# Shaping a minibinder against a small metal-binding protein

The target is the small metal-binding protein from Methylococcales.

Target sequence: MNIIKKTALACFMAMSLGASTFAVAEEAAKGAVSDTAATIAHVEKALEEVNKSDFSAARLHLKAARTASEKISGHDAIVKQANDNVVQGQISANKGDVQKSASELQKALDLYKSL

Starting binder: SRIEALREMADFVIGGKAGAETVESALEIILKYRKSAPESEESEVQYLKRRLMGYLDDVMEAAQ

Predicted structure:
């Protein structure tokens, strides 16, 4: 791992010591951004798009989130529940139900961040 | 049994090339069932969910 061993990511994780699983996952850096971190980023972006009623953009991010979440190892029960919330959020968004979608995506986000 | 009915539903929806709204309804049924399904059925419930989601993604992408 060449330039991707960037000290900046390692420093970010060190500053977040004892914080969240997200901070630990960031050590995986660049082409090695953790699957949990990638999942969280996509769900956050999708939530943003849902609140703007851009359901096409939200759907693309939610598909990416589901794909990334399949690579998360361990914590199968939590990951499965979070993924179910993502799916329900996508379905609700497709129906134009912004509040239901946002609620489900926030639940998914909380679960992924608890990893 | 309920899991067999869900399997038949998924087969019918996908084999019948149902539109996105029908697939979404089938997915909601699966998600609701998972909340109370016995652990012995978890692998099949997950399989049916993944199968329907894959089909939904294909339908939505074809519509773009």
């Amino acid at each position: 791992m060449n330039i991707i061993k960037k000290t900046a990511l390692a420093c970010f994780m060190a500053m977040s010591l004892g914080a969240s699983t997200f901070a630990v996952a960031e050590e995986a850096a660049k082409g090695a951004v953790s699957d949990t971190a990638a999942t969280i980023a996509h769900v956050e972006k999708a939530l943003e798009e849902v609140n703007k009623s851009d359901f096409s953009a939200a759907r693309l991010h939610l598909k990416a989130a589901r794909t990334a979440s399949e690579k998360i190892s361990g914590h199968d029960a939590i990951v499965k529940q979070a993924n179910d919330n993502v799916v329900q959020g996508q379905i609700s968004a497709n129906k134009g139900d912004v509040q239901k979608s946002a609620s489900e995506l926030q639940k998914a986000l909380d679960l992924y961040k608890s990893l | 049994s309920r899991i067999e009915a869900l399997r038949e539903m998924a087969d019918f929806v996908i084999g019948g090339k149902a539109g996105a709204e029908t697939v979404e309804s089938a997915l909601e049924i699966i998600l609701k069932y998972r909340k109370s399904a016995p652990e012995s059925e978890e692998s099949e419930v997950q399989y049916l969910k993944r199968r329907l989601m894959g089909y939904l993604d294909d339908v939505m992408e074809a519509a773009q």

All structures and effects on binding described here are computed, and none has been tested experimentally.

## Helix 1 and the charged edges of the interface

The first mutant, p.Glu8Arg, is favored by the calculation over the starting binder. It reverses a charge on the binder's helix 1, where neither side chain keeps contact with the target. Binder Arg34 and Glu42 newly rest against target Lys80, but the contacts offer no clear explanation. This mutant becomes the current lead.

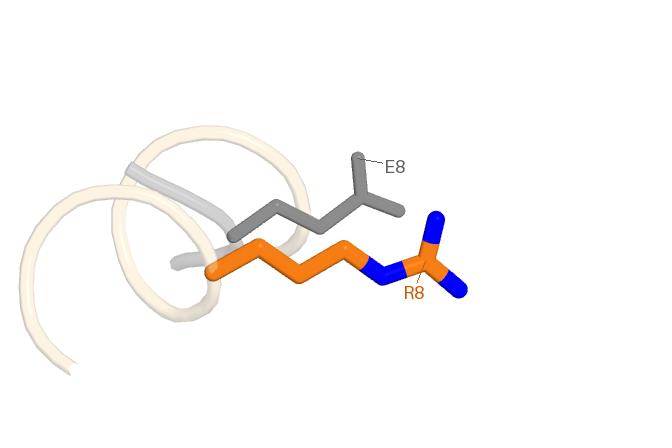
Binder change p.Glu8Arg, with the old side chain gray and the new one orange; target residues, blue in other close-ups, are too distant to appear. In every panel, a dashed line is a polar contact in that particular model; the text goes by what most predictions agree on, which may be fewer bonds.

The calculation strongly disfavors p.Arg34Pro + p.Gln46Arg + p.Glu61Arg. Proline removes a salt bridge to target Asp84 and may distort helix 2. On helix 3, position 46 loses touch with target Lys80, and position 61 puts a positive charge beside target Lys63, its former salt-bridge partner. Any of these could contribute.

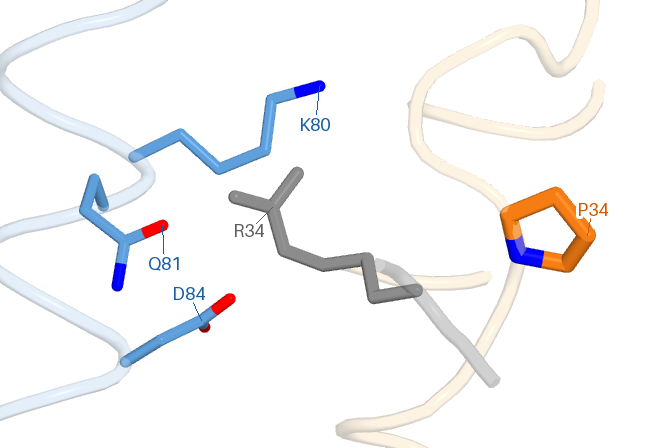
Binder change p.Arg34Pro with target Lys80, Gln81 and Asp84.

Next, p.Glu24Asp + p.Leu31Val + p.Lys49Arg is strongly disfavored. On the binder's helix 2, the shorter Asp24 loses a hydrogen bond to target Asn94, while Val31 keeps leucine's partners. On helix 3, Arg49 retains the salt bridge to target Asp84 and reaches Glu70 and Val87, but no longer hydrogen-bonds to Asn83. The new contacts apparently cannot offset the losses.

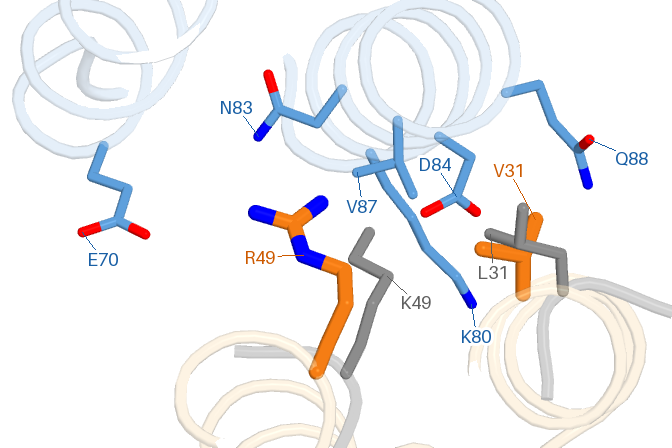
Changes p.Lys49Arg and p.Leu31Val with target Glu70, Asn83, Asp84, Val87 and Gln88.

The pair p.Arg34Gln + p.Glu61Thr is also heavily disfavored. Binder Gln34 offers target Asp84 a hydrogen bond in place of a salt bridge, and binder Thr61 loses the pairing with target Lys63. Removing complementary charges at both ends of the interface is a plausible cause.

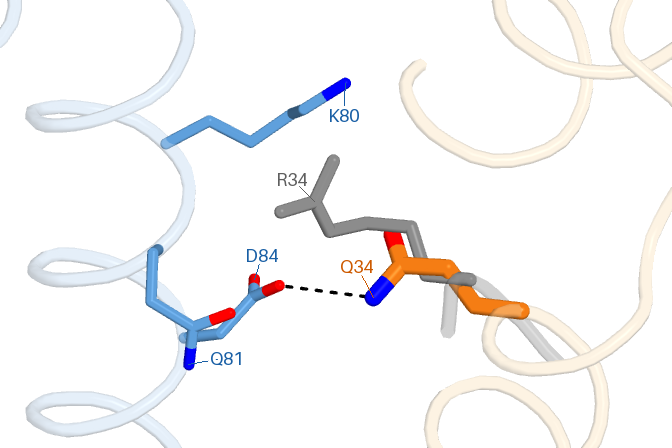
Change p.Arg34Gln with target Lys80, Gln81 and Asp84.

## The nonpolar patch and its borders

The calculation favors p.Glu24Ile + p.Met53Ile. Binder Ile24 gives up a hydrogen bond to target Asn94 but lies against Ile91, Asn94 and Lys95. Binder Ile53, on helix 3, keeps methionine's contacts with target Arg66 and Val87. Isoleucine may cover this partly nonpolar surface better, though neither change is tested alone. Both join the current lead.

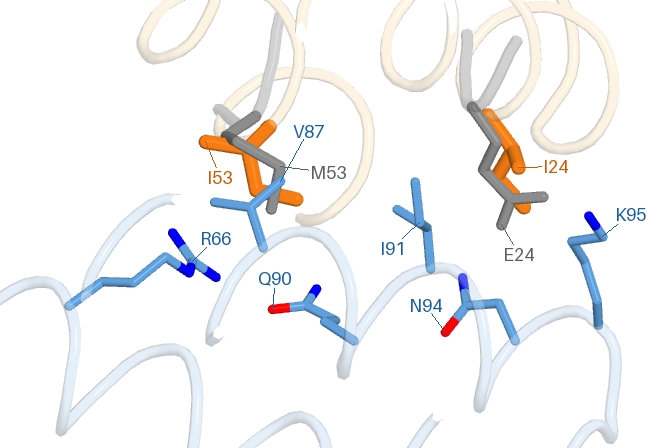
Changes p.Glu24Ile and p.Met53Ile with target Arg66, Val87, Ile91, Asn94 and Lys95.

Against this lead, p.Lys49Ile is disfavored. Isoleucine meets target Val87 but cannot reproduce lysine's hydrogen bond to target Asn83 or its salt bridge to Asp84. In this background, the polar contacts seem worth more than the added packing.

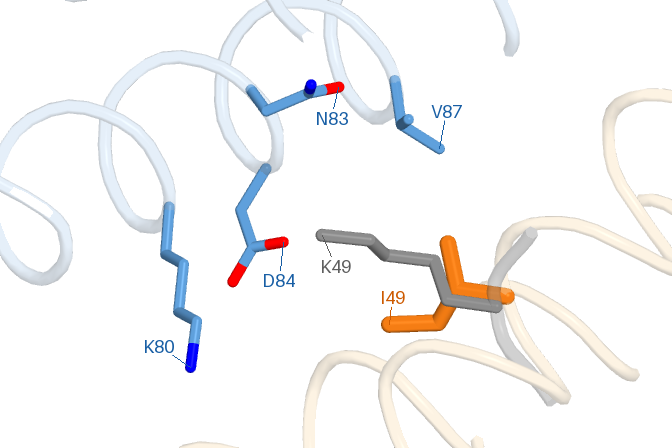
Change p.Lys49Ile with target Asn83, Asp84 and Val87.

The single change p.Arg34Gly is disfavored too. Without a side chain, position 34 loses its packing and salt bridge with target Asp84. Binder Lys49 also loses its bond to target Asn83 and sits near the like charge of target Lys80, so the cost may partly arise from rearranged neighbors.

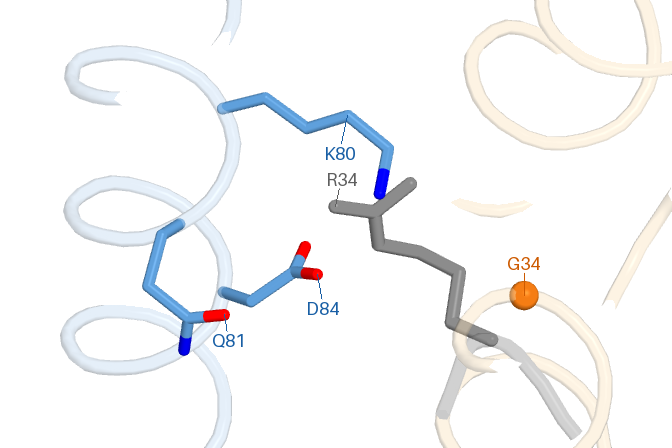
Change p.Arg34Gly with target Lys80, Gln81 and Asp84.

With p.Leu27Trp + p.Asp57Trp, the mutant is strongly disfavored. In the lead, Leu27 on helix 2 touches target Ile91, while Asp57 on helix 3 pairs with target Arg59 and Arg66. Added bulk or lost charge could be responsible, but the mutant cannot be placed reliably on the target, leaving its contacts unknown.

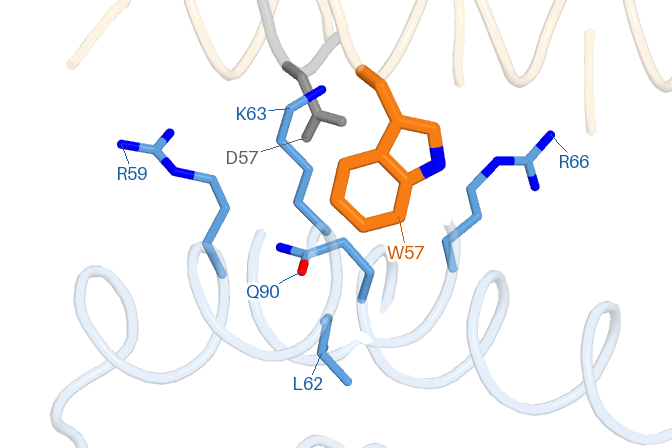
Change p.Asp57Trp with target Arg59, Lys63, Arg66 and Gln90.

The calculation disfavors p.Leu27Tyr + p.Met60Ala by a wide margin. Binder Tyr27 reaches target Val87 as well as Ile91, but binder Ile24 and Glu28 lose some packing, perhaps displaced by the ring. On helix 3, Ala60 still touches target Arg59, although it has less surface to offer than methionine.

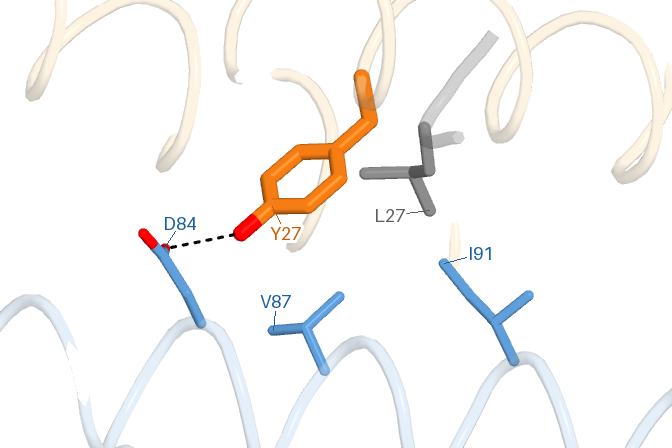
Change p.Leu27Tyr with target Asp84, Val87 and Ile91.

The combination p.Ile24Leu + p.Glu28Asp + p.Gln46Met is strongly disfavored. Binder Leu24 loses contact with target Lys95, and the shorter Asp28 on the same helix loses its salt bridge to that lysine. Binder Met46 stays against target Lys80. Side-chain shape and reach on helix 2 may matter even when the chemistry is conserved.

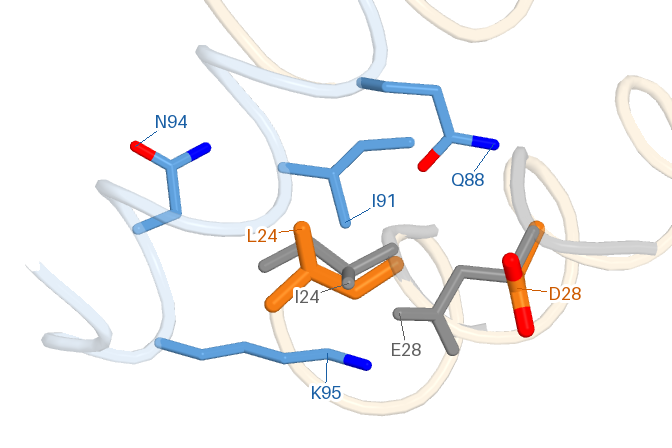
Changes p.Ile24Leu and p.Glu28Asp with target Gln88, Ile91, Asn94 and Lys95.

## Around target Arg66, Lys80 and Asp84

The mutant p.Gly16Asn + p.Glu42Gln + p.Gly54Asn is favored by the calculation. Position 16, on helix 1, has no lasting target contact before or after. On helix 3, Gln42 gives up a salt bridge to target Lys80, while Asn54 adds a hydrogen bond to target Arg66. That bond may help, as may replacing flexible glycines in helices, but the contributions cannot be separated. All three changes enter the current lead.

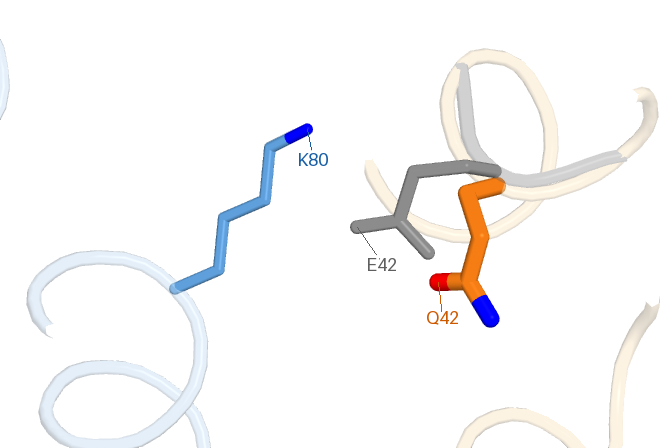
Change p.Glu42Gln with target Lys80.

Relative to this lead, p.Ile24Ala + p.Arg34Gln is strongly disfavored. Binder Ala24 keeps target Ile91 but no longer reaches Asn94 or Lys95. Binder Gln34 trades the salt bridge to target Asp84 for a hydrogen bond, and binder Leu31 comes away from target Val87 and Gln88. Poorer packing along helix 2 is a likely cost.

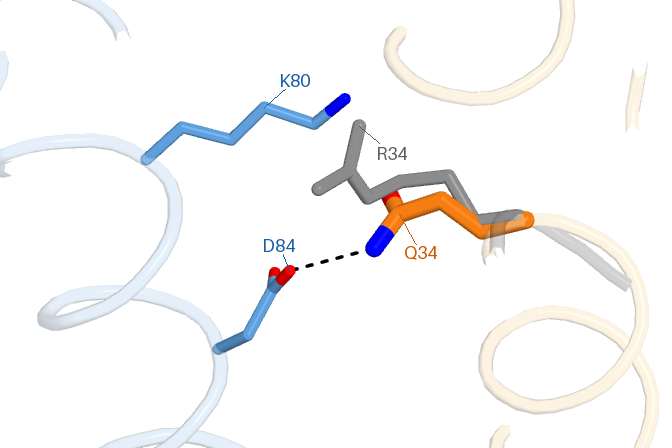
Change p.Arg34Gln with target Lys80 and Asp84, the old binder superimposed on the new pose.

The calculation is about neutral on p.Arg34Gly + p.Lys49Ile, so the lead stays. Both positions lose their salt bridges to target Asp84, while binder Ile49 keeps contact with target Val87. Binder Gln46 now hydrogen-bonds to that aspartate, perhaps compensating. Each change alone is disfavored in the previous lead, so results need not add up or transfer between backgrounds.

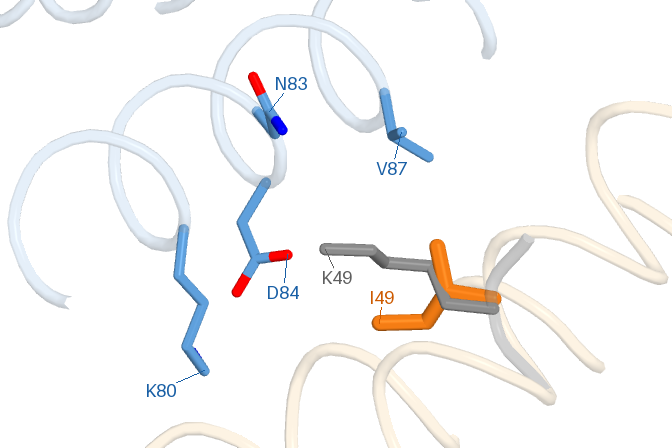
Change p.Lys49Ile with target Lys80, Asn83, Asp84 and Val87.

On its own, p.Arg34Ser is neither favored nor disfavored, and is not kept. Serine replaces arginine's packing and salt bridge with a hydrogen bond to target Asp84, and the other contacts hold. This lead appears not to need a charge here.

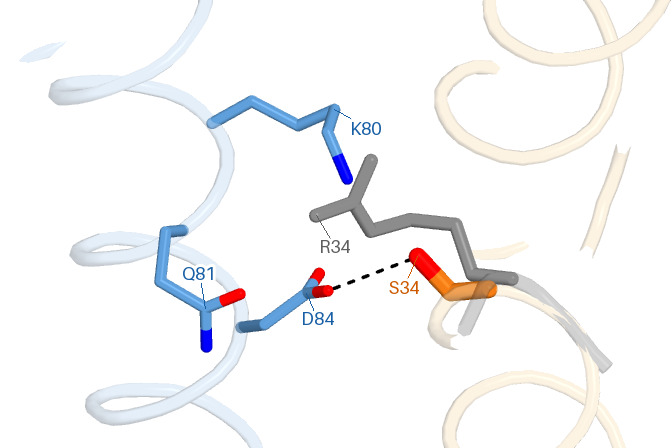
Change p.Arg34Ser with target Lys80, Gln81 and Asp84.

The calculation disfavors p.Leu31Phe + p.Arg34Tyr. Binder Phe31 touches target Asp84, Val87 and Gln88 just as leucine does, while binder Tyr34 makes no lasting contact. Binder Glu28 loses its hold on target Gln88 and Ile91. Since this lead tolerates losing Arg34, aromatic bulk seems a likelier cause than the missing salt bridge.

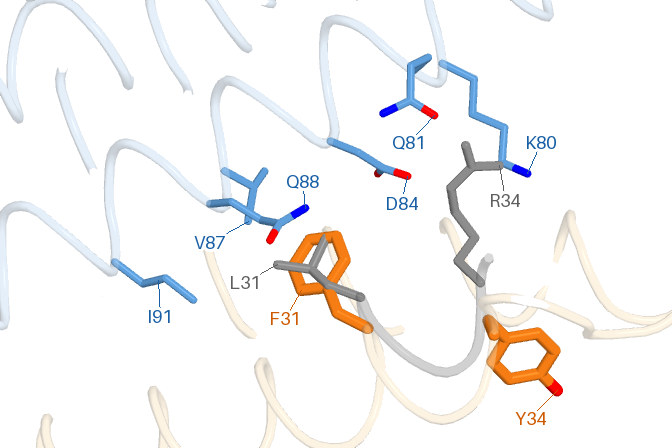
Changes p.Leu31Phe and p.Arg34Tyr with target Lys80, Asp84, Val87, Gln88 and Ile91.

## The salt bridges of helices 2 and 3

The pair p.Arg50Asn + p.Glu61Asn is disfavored. Binder Arg50 pairs with target Glu70, and binder Glu61 with target Arg59 and Lys63, whereas the short, neutral asparagines only graze the surface. Binder Asp57 shifts a salt bridge from target Arg59 to Lys63, apparently without making up the loss.

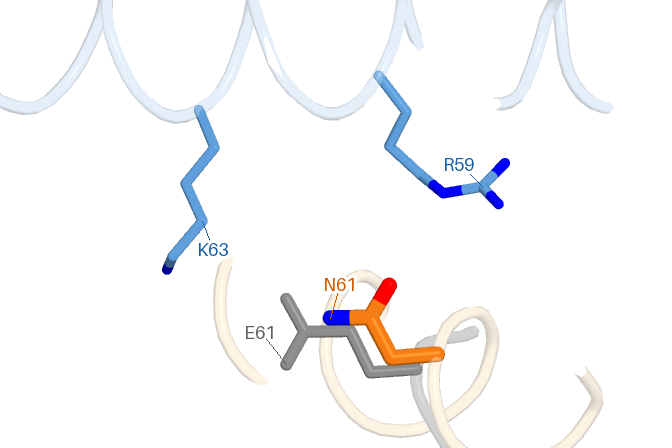
Change p.Glu61Asn with target Arg59 and Lys63.

Applied to the current lead, p.Arg34Gly comes out about even and is not adopted. The salt bridge to target Asp84 disappears again, but this time binder Lys49 keeps its hydrogen bond to target Asn83. That may explain why glycine costs less here than in the previous lead.

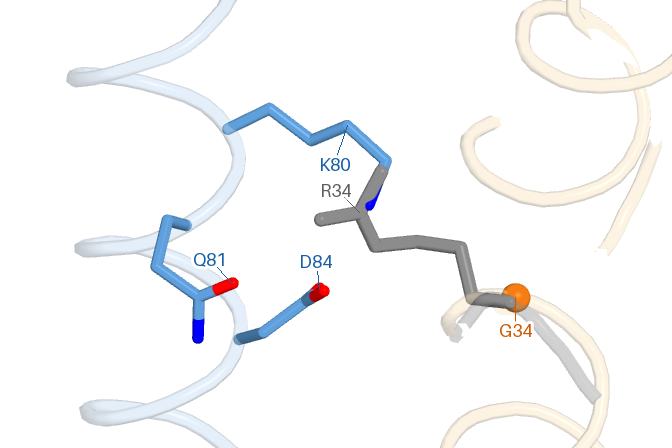
Change p.Arg34Gly beside target Lys80, Gln81 and Asp84.

The calculation strongly disfavors p.Gln46Glu + p.Lys49Tyr + p.Glu61Trp. An acid replaces the glutamine lying against target Lys80, and large rings replace the charges that pair with target Asp84, Arg59 and Lys63. No trustworthy arrangement of the complex emerges, so crowding and lost charge pairing remain conjecture.

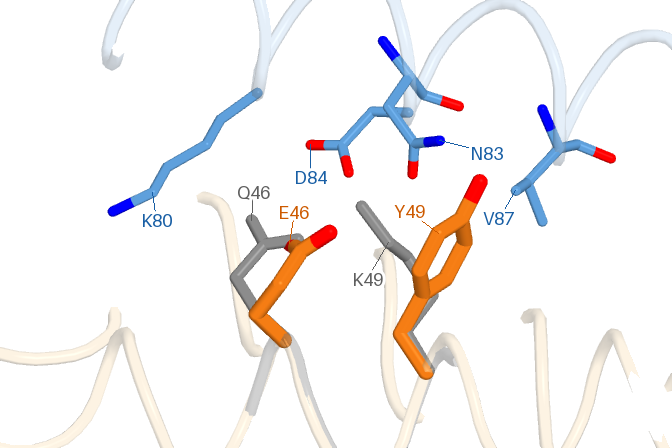
Changes p.Lys49Tyr and p.Gln46Glu, overlaid on the lead's pose, with target Lys80, Asn83, Asp84 and Val87.

The mutant p.Lys49Ser + p.Asp57His + p.Glu61Tyr is heavily disfavored as well. It removes the binder lysine facing target Asp84 and the acids facing target Arg59, Lys63 and Arg66. Losing this charge match is a reasonable explanation, though the modeled complex is too uncertain to show new contacts.

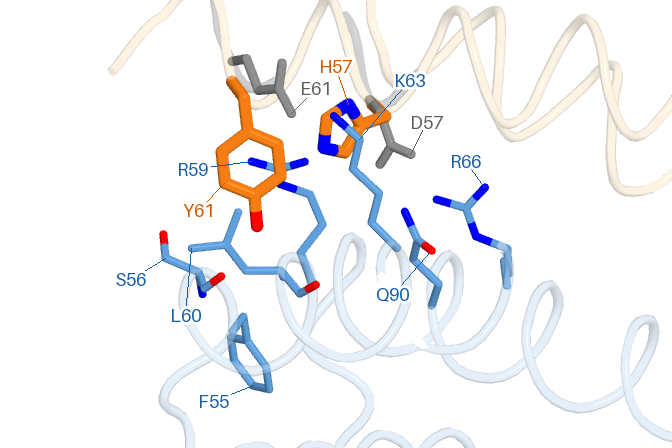
Changes p.Asp57His and p.Glu61Tyr, overlaid on the lead's pose, with target Arg59, Lys63, Arg66 and Gln90.

## The whole interface

The best design carries p.Glu8Arg + p.Gly16Asn + p.Glu24Ile + p.Glu42Gln + p.Met53Ile + p.Gly54Asn. The calculation strongly favors it over the start and predicts its interface with confidence.

Final binder: SRIEALRRMADFVIGNKAGAETVISALEIILKYRKSAPESEQSEVQYLKRRLINYLDDVMEAAQ

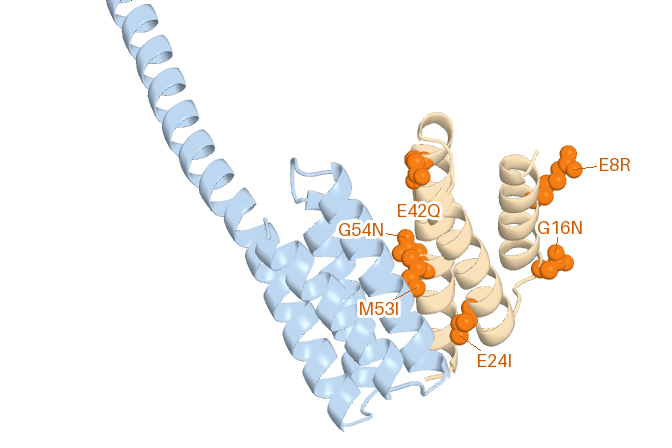
The final complex, with the target pale blue, the binder pale orange and side chains that differ from the start as orange spheres.

The predictions favor a binder that covers target Val87 and Ile91 with medium-sized aliphatic side chains: Ile24, Leu27, Leu31 and Ile53. Beside them, binder Glu28 has the length to reach target Lys95. Mutants with aromatic rings at binder positions 27 or 31, or shorter side chains at 24, 28 or 31, are disfavored, although each includes other changes.

Along helix 3, the predictions favor matching the target's charges. Binder Asp57 and Glu61 face the target's basic Arg59, Lys63 and Arg66, with binder Asn54 adding a hydrogen bond. Binder Arg50 and Lys49 meet the target's acidic Glu70 and Asp84. Every mutant that replaces Asp57 or Glu61 is disfavored, again in combination, so these acids are best kept.

The pairing with target Asp84 is more flexible. In the final background, binder position 34 tolerates serine or glycine, and Ile49 is tolerated alongside Gly34. Such allowances depend on the surrounding sequence and need checking again whenever the lead changes.